Shaping a nanobody against a cyclic diguanosine monophosphate-binding protein

The nanobody in this tutorial covers a mostly helical surface near the C-terminal end of a cyclic diguanosine monophosphate-binding protein. The helices display leucines and isoleucines among charged side chains, and beside them lies the edge of a strand.

Target sequence: MTDSHAERRRFKRIAFDAKTDVKQGDNSWKVQLVDLSLKGLLIEKPERWSADPAQPFEVDIRLSSDVHVKMDVEMTHDHNQQLGFVCRHIGLESISHLRRLIELNLGDPAELDRELAALIEL

Starting nanobody: EVQLVESGGGLVKPGGSLRLSCAASGFTFIPLAMAWFRQAPGKEREFVSLIEDDGRTYYADSVKGRFTISRDNAKNSLYLQMNSLRAEDTAVYYCAALILRRVGSGYELVSVWGQGTLVTVSS

This is the structural model for those sequences.
């Protein structure tokens, strides 16, 4: 399947072009998205990461000047220079934008439905 | 409080049909998704079908072409039409929903489950 590599590059390009900030208290980091789903997100670990993993974080994914996905998240793992987070709280506009962003990045509505089914089972 | 109550389970012969219903109540917004899961004796619970709030549907491979999920937003009800039933469809069927629950100034995604309804497919 030679096309899977090209598909991953397109997916990563769309998902990872969005400017993303992670905040905790007075600390803020500009981060690179690795993966994004309705369950949460995966980022590259910033070089100066000095957060308390037991406390919540705020994430802001800026899709445009007027369109944001904002989430309250909890850190779930720190592995291989990547940090994983699970979504705890999200606003109504943000959930709509997140669903659309995931659909566009996956290119297949069935993958979004698989994610929704997985969220229900948690 | 959000409640899901399944009905319509029963005993049916192979090749037969059965329609499950799920009455939903107590949510502020239409659920993002509603779904059917099932659990056969001694097995892990498995996904059957899902419908999104915009009407888009999704099915497990094992039921495609035989089962149809639908909903009636006016009645807050979810349905599963099961045709060409097989012995391996024997299970307790669960209705579930992914909803937004208010927490402070925002919302959290939570799942709600019904108690289940037994479907037995047997000669």
């Amino acid at each position: 399947m030679t096309d899977s590599h090209a598909e991953r590059r397109r997916f990563k390009r769309i998902a990872f072009d969005a400017k993303t900030d992670v905040k905790q208290g007075d600390n803020s980091w500009k981060v690179q998205l690795v993966d994004l789903s309705l369950k949460g997100l995966l980022i590259e670990k910033p070089e100066r990461w000095s957060a308390d993993p037991a406390q919540p974080f705020e994430v802001d994914i800026r899709l445009s000047s007027d369109v944001h996905v904002k989430m309250d998240v909890e850190m779930t793992h720190d592995h291989n220079q990547q940090l994983g987070f699970v979504c705890r709280h999200i606003g109504l506009e943000s959930i709509s934008h997140l669903r659309r962003l995931i659909e566009l990045n996956l290119g297949d509505p069935a993958e979004l439905d698989r994610e929704l089914a997985a969220l229900i089972e948690l | 409080e959000v409640q899901l109550v399944e009905s319509g389970g029963g005993l049916v012969k192979p090749g037969g049909s059965l329609r499950l219903s799920c009455a939903a109540s107590g949510f502020t917004f239409i659920p993002l998704a509603m779904a059917w899961f099932r659990q056969a004796p001694g097995k892990e619970r498995e996904f059957v079908s899902l419908i999104e709030d915009d009407g888009r549907t999704y099915y497990a491979d094992s039921v495609k072409g035989r089962f149809t999920i639908s909903r009636d937003n006016a009645k807050n009800s979810l349905y599963l039409q099961m045709n060409s039933l097989r012995a391996e469809d024997t299970a307790v069927y669960y209705c579930a929903a992914l909803i937004l629950r208010r927490v402070g100034s925002g919302y959290e995604l939570v799942s709600v489950w019904g108690q289940g309804t037994l479907v037995t497919v047997s000669s």

Residues are numbered sequentially along each chain, without an antibody numbering scheme. At the start, the binder's CDR1 loop rests on target L92, I95 and L116, while CDR2 faces R99, E103 and the stretch from P109 to A117. CDR3 runs past target H89 and I90 to L119 and I120, and framework residues cover A117, I120 and E121.

All structures and binding outcomes here are computational estimates, and none has been measured. Each variant is made from the template, meaning the best design so far, and compared with it.

1. What happens when R56N puts a short, neutral side chain into the binder's CDR2? Computed binding stays about level, and the template is kept. Arginine forms a salt bridge with target E103 and lies against P109, whereas asparagine makes a hydrogen bond to target D113. The new polar contact may make up for those given up.

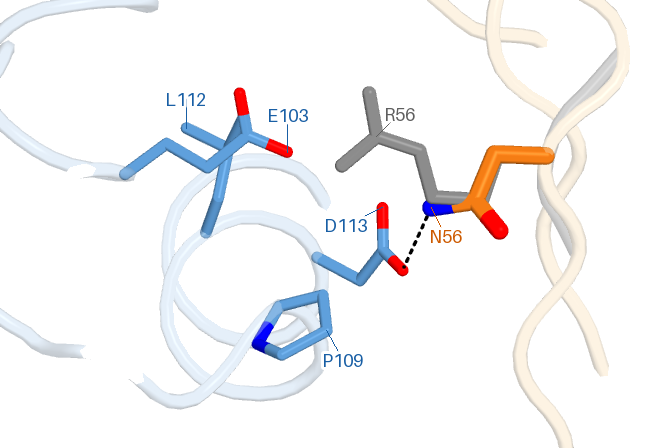
R56N is shown near target E103, P109 and D113, with the old side chain gray, the new one orange and the target's residues blue. In every panel, a dashed line is a polar contact in that particular model; a bond that most other predictions lack is treated as absent in the text.

2. How does the binder respond to L109M, an exchange of hydrophobic residues in CDR3? The mutation is predicted to strengthen binding and joins the template. Leucine sits against target I95, while methionine meets L119. Elsewhere, binder R56 gains a salt bridge with target D113. The flexible, unbranched methionine may settle more easily into this nonpolar patch.

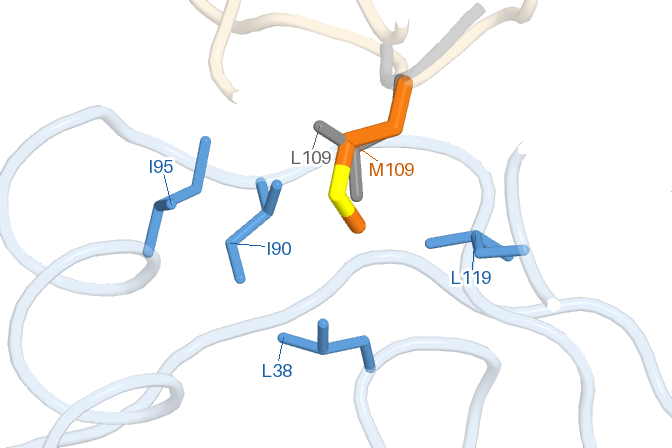
L109M is shown among target L38, I90, I95 and L119.

3. What if E52I and D53Y replace two neighbouring acids in CDR2? Predicted affinity is far lower, so both mutations are dropped. In the template, each acid forms a salt bridge with target R99, and binder E52 also touches target D113 and L116. The variant cannot be placed reliably on the target, leaving its contacts unknown. Removing both partners of R99 is a plausible cause, although the two mutations cannot be judged separately.

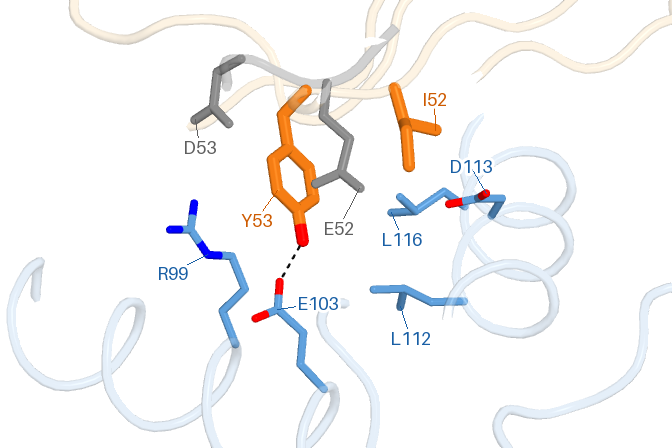
E52I and D53Y appear with target R99, E103, D113 and L116.

4. How do P31I and A33Q fare together in CDR1? The modelled interaction gets weaker, and the template stands. Binder position 31 has no lasting contact as either proline or isoleucine. The small A33 sits on target L116, but glutamine lies against K39 and I120 instead, and the nanobody shifts. It gains further contacts with target L38 and K39, including a salt bridge from binder E52, while binder F29, F47 and L50 lose touch with target L92, A117 and D113, respectively. Extra bulk at position 33 may drive the move, though P31I could contribute.

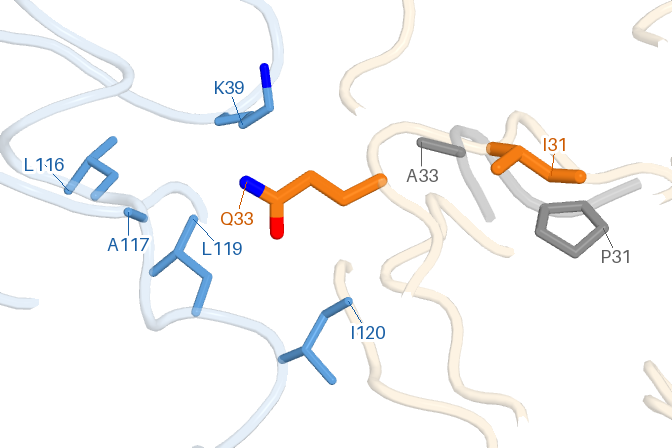
A33Q and P31I are drawn with target K39, L116, A117 and I120.

5. What comes of pairing F29M in CDR1 with E108Q in CDR3? Computed binding goes up, and both mutations are carried forward. Methionine rests on target L92 as phenylalanine does, and glutamine, like glutamate, only grazes target R88 and H89. These similar contacts do not explain the gain or reveal which mutation supplies it.

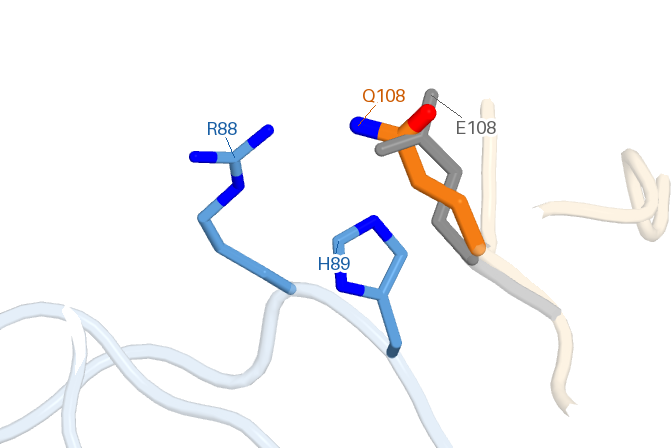
E108Q is shown beside target R88 and H89.

6. Which way does predicted binding move with D53Q in CDR2 and G106F in CDR3? It goes down, and neither mutation is kept. The salt bridge from binder D53 to target R99 becomes a hydrogen bond. Phenylalanine covers target H89 and I90, where glycine only brushes I90. Binder R56 gains contact with target P109, but binder E52 loses its packing against target D113 and L116, and binder M109 leaves target L119. Losing the charge pair may outweigh the added packing, but the two effects are not separated here.

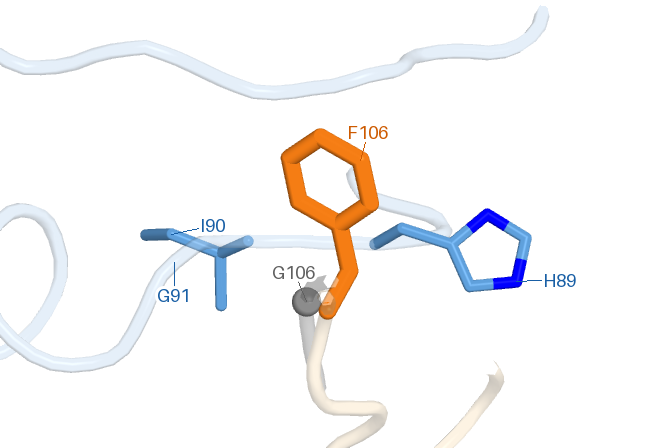
G106F appears next to target H89, I90 and G91.

7. What do Y58H in CDR2 and R102E in CDR3 do together? They are predicted to weaken binding, so the template is unchanged. Tyrosine spans target A110, D113 and R114, while the smaller histidine reaches only the last two. Binder M109 also loses its contact with target L119. Binder position 102 makes no consistent contact in either form, which points toward the smaller ring as the cause, although a charge reversal can act at a distance.

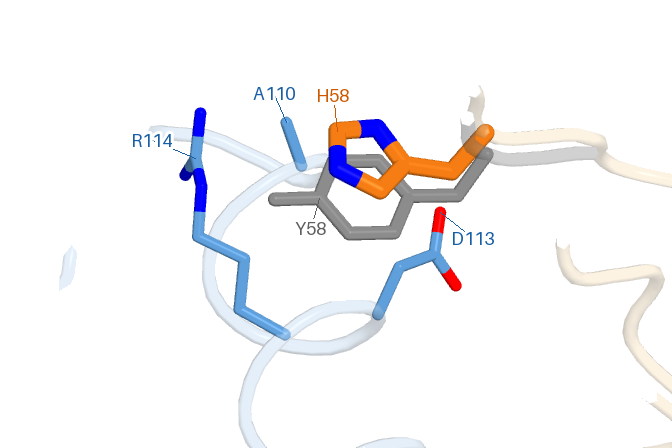
Y58H is drawn with target A110, D113 and R114.

8. And what of R56K in CDR2 combined with S111G in CDR3? Predicted affinity is higher, and this variant becomes the template. Lysine trades arginine's salt bridge to target E103 for one to D113, and adds a hydrogen bond to the backbone of P109. Serine touches target I120 and hydrogen-bonds to its backbone, whereas glycine only skims L119 and I120. Binder L98 gains contact with target L116, and binder E52 eases away from target D113. Either lysine's new bonds or a resettling of CDR3 around glycine could account for the gain.

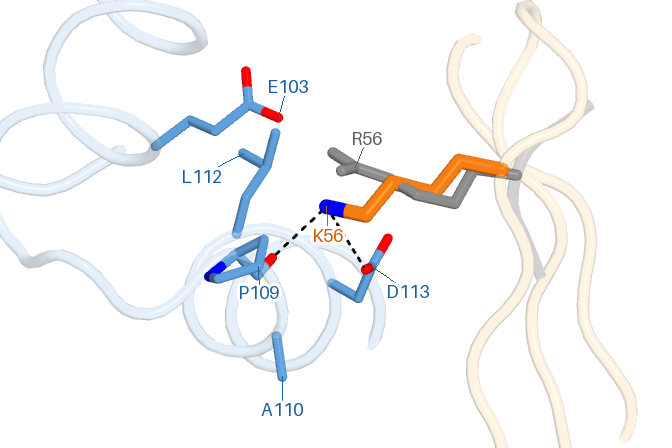
R56K is shown with target E103, P109, A110 and D113.

9. What follows when Y58K exchanges a CDR2 ring for a charged chain? Computed binding goes down sharply, and tyrosine stays. No dependable model of the complex emerges, so lysine's contacts cannot be read. A positive charge might seem suited to target D113, but target R114 is next door, and a thin chain probably cannot replace the broad ring lying across these residues and A110.

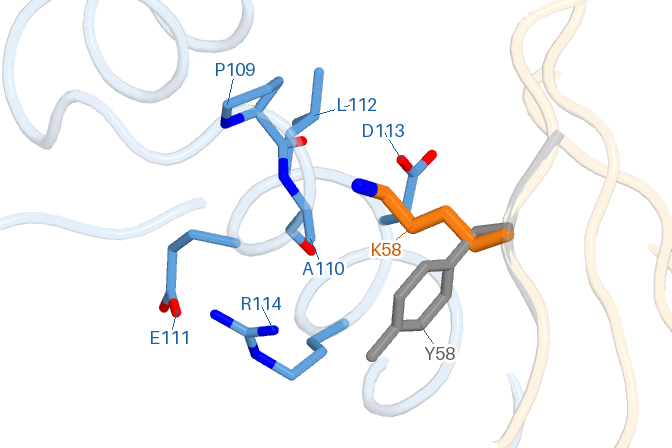
Y58K is laid onto the template's pose beside target A110, D113 and R114.

10. How does L50F, a larger hydrophobic residue in CDR2, affect the interface? The modelled interaction gets much weaker, and the mutation is discarded. Leucine nestles against target D113, L116 and A117, while the phenylalanine variant has no trustworthy placement. The likely reading is that the space against this helix fits leucine but is too tight for a rigid ring.

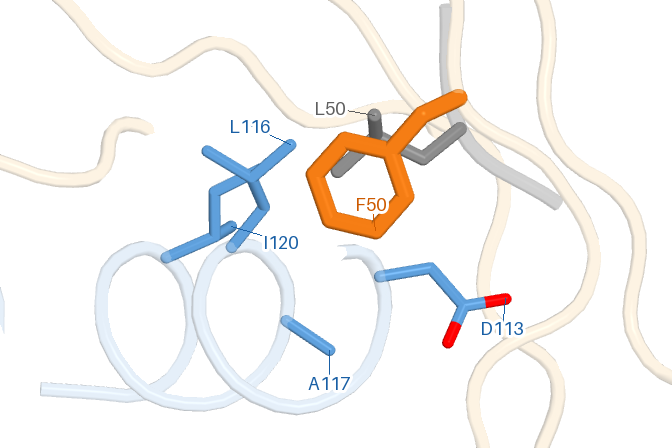
L50F appears with target D113, L116, A117 and I120.

11. What is the effect of E52N, which shortens and neutralizes a CDR2 acid? It is predicted to weaken binding greatly, so glutamate remains. Although glutamate lies close to the like charge of target D113, it forms a salt bridge with R99 and leans on L116. Asparagine hardly reaches either. Binder K56 also loses its hydrogen bond to target P109, binder M109 leaves target L119, and binder D54 comes near the like charge of target E103. This position seems to need enough length and charge to reach a partner.

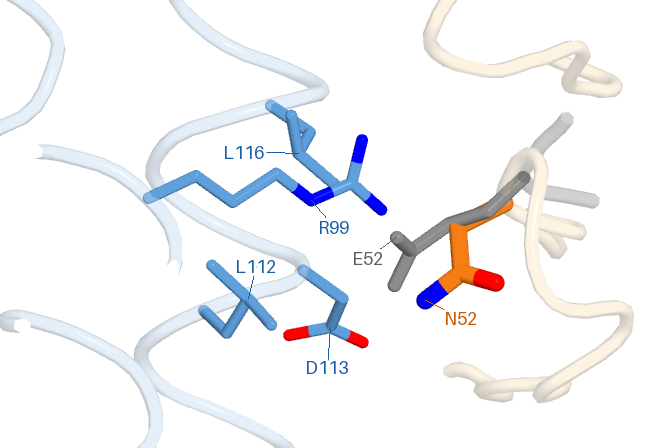
E52N is drawn among target R99, L112, D113 and L116.

12. What happens when G106L gives a CDR3 glycine a side chain? The modelled interaction gets stronger, and leucine enters the template. It lies against target H89 and I90, where glycine offers only a glancing touch on I90, so it probably buries more surface along the strand. Phenylalanine reaches the same residues in variant 6, suggesting that the loss there comes from D53Q or from the ring's different shape.

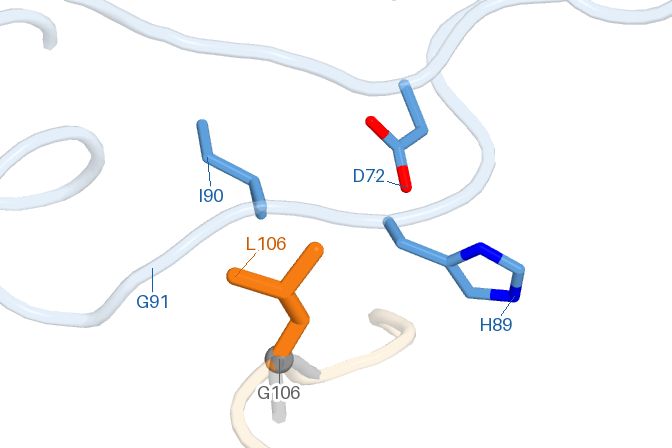
G106L is shown beside target D72, H89, I90 and G91.

13. How does the same loop respond when Q108G takes a side chain away? Predicted affinity is much lower, and glutamine is retained. It makes only faint contact with target R88 and H89, and the variant's position on the target is uncertain, so contacts do not explain the loss. Glycine may loosen the loop next to binder Y107, whose backbone hydrogen-bonds to that of target I90.

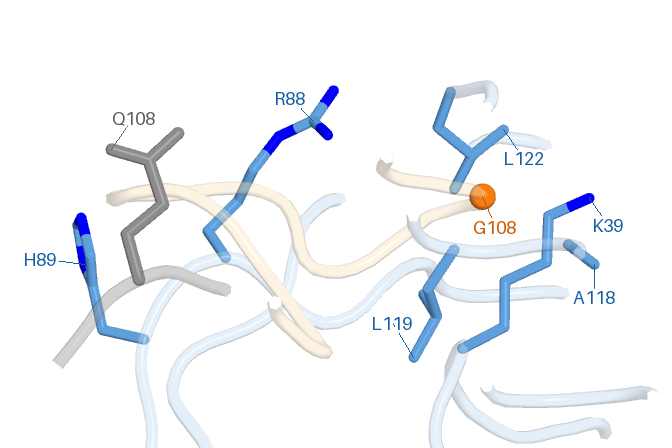
Q108G is overlaid on the template's pose near target R88, H89 and L119.

14. What if E52R reverses a charge in CDR2, alongside K56R? Predicted affinity is about the same, and the template stays. Binder R52 now faces a like charge in target R99, but it forms salt bridges with E103 and D113, the acids that lie uncomfortably near glutamate. It also rests on target L112 and L116. Binder R56 gives up lysine's bonds to target P109 and D113 and only grazes E103. This mixed patch apparently offers partners to a long side chain of either charge.

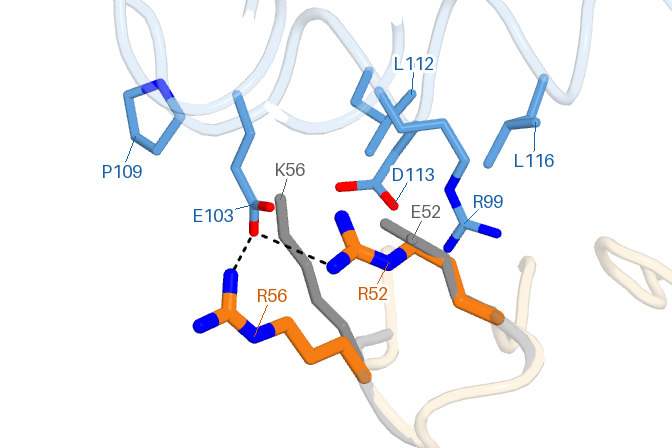
E52R and K56R appear with target R99, E103, P109 and D113.

15. What results when Y107L removes one aromatic side chain from CDR3 and M109W adds another? Computed binding falls steeply, and both mutations are set aside. In the template, binder Y107 pairs its backbone with target I90 and rests on L92, while binder M109 meets target L119. The variant yields no reliable bound arrangement. Leucine may cover L92 poorly or tryptophan may crowd its site, and this pairing cannot tell which.

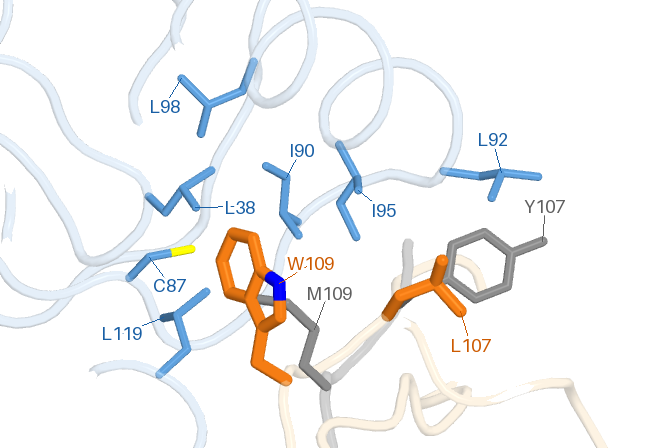
M109W and Y107L are drawn with target I90, L92, I95 and L119.

16. What does K56R in CDR2 do by itself? The modelled interaction is essentially unchanged, so lysine is kept. Arginine forms a salt bridge with target E103 in place of lysine's bonds to D113 and the P109 backbone. The two arrangements appear comparable, which hints that S111G supplies the gain in variant 8, although that mutation is never tested alone.

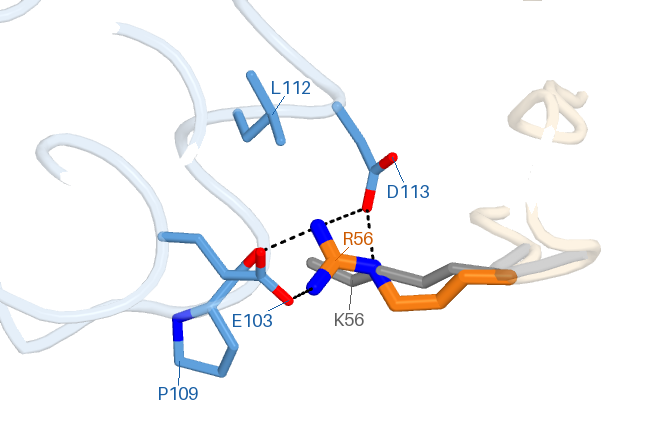
K56R is shown near target E103, P109, L112 and D113.

The best design overall is variant 12, which carries F29M, R56K, G106L, E108Q, L109M and S111G. Its predicted binding is far stronger than that of the starting nanobody, and its interface is modelled with confidence.

Final nanobody: EVQLVESGGGLVKPGGSLRLSCAASGFTMIPLAMAWFRQAPGKEREFVSLIEDDGKTYYADSVKGRFTISRDNAKNSLYLQMNSLRAEDTAVYYCAALILRRVGSLYQMVGVWGQGTLVTVSS

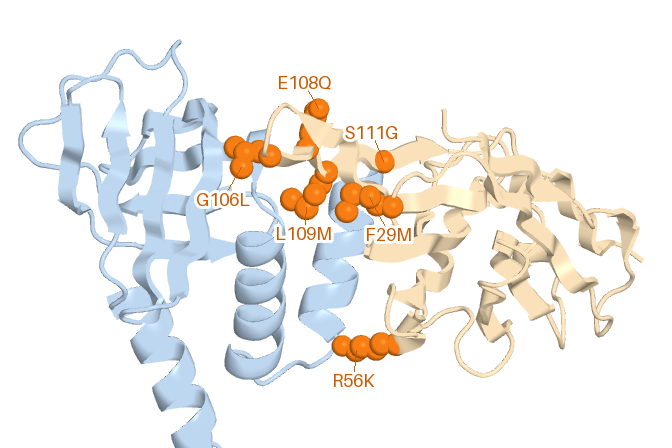
The whole final complex shows the target in pale blue and the binder in pale orange, with side chains that differ from the start as orange spheres.

Against this target, the predictions favor a closely fitted, mostly hydrophobic face over the helix running from A110 to E121. The binder provides a small A33, a medium-sized L50, a broad aromatic Y58, L98 and a flexible M109, supported by the untested framework rings F37, F47 and W113. Along target H89 to I95, the favored design uses the nonpolar binder residues M29, L100, V103 and L106, with Y107 pairing backbone to backbone. It also keeps glutamine at binder position 108 and glycine at 111.

At the charged patch formed by target R99, E103 and D113, the predictions favor a long, charged side chain at binder position 52 and support keeping aspartate at 53, while position 56 accepts several polar residues. They argue against a short, neutral residue at 52, phenylalanine at 50, lysine at 58 and glycine at 108. Added bulk at 33, histidine at 58, leucine at 107 and tryptophan at 109 also deserve caution, though the evidence for these comes only from paired mutations.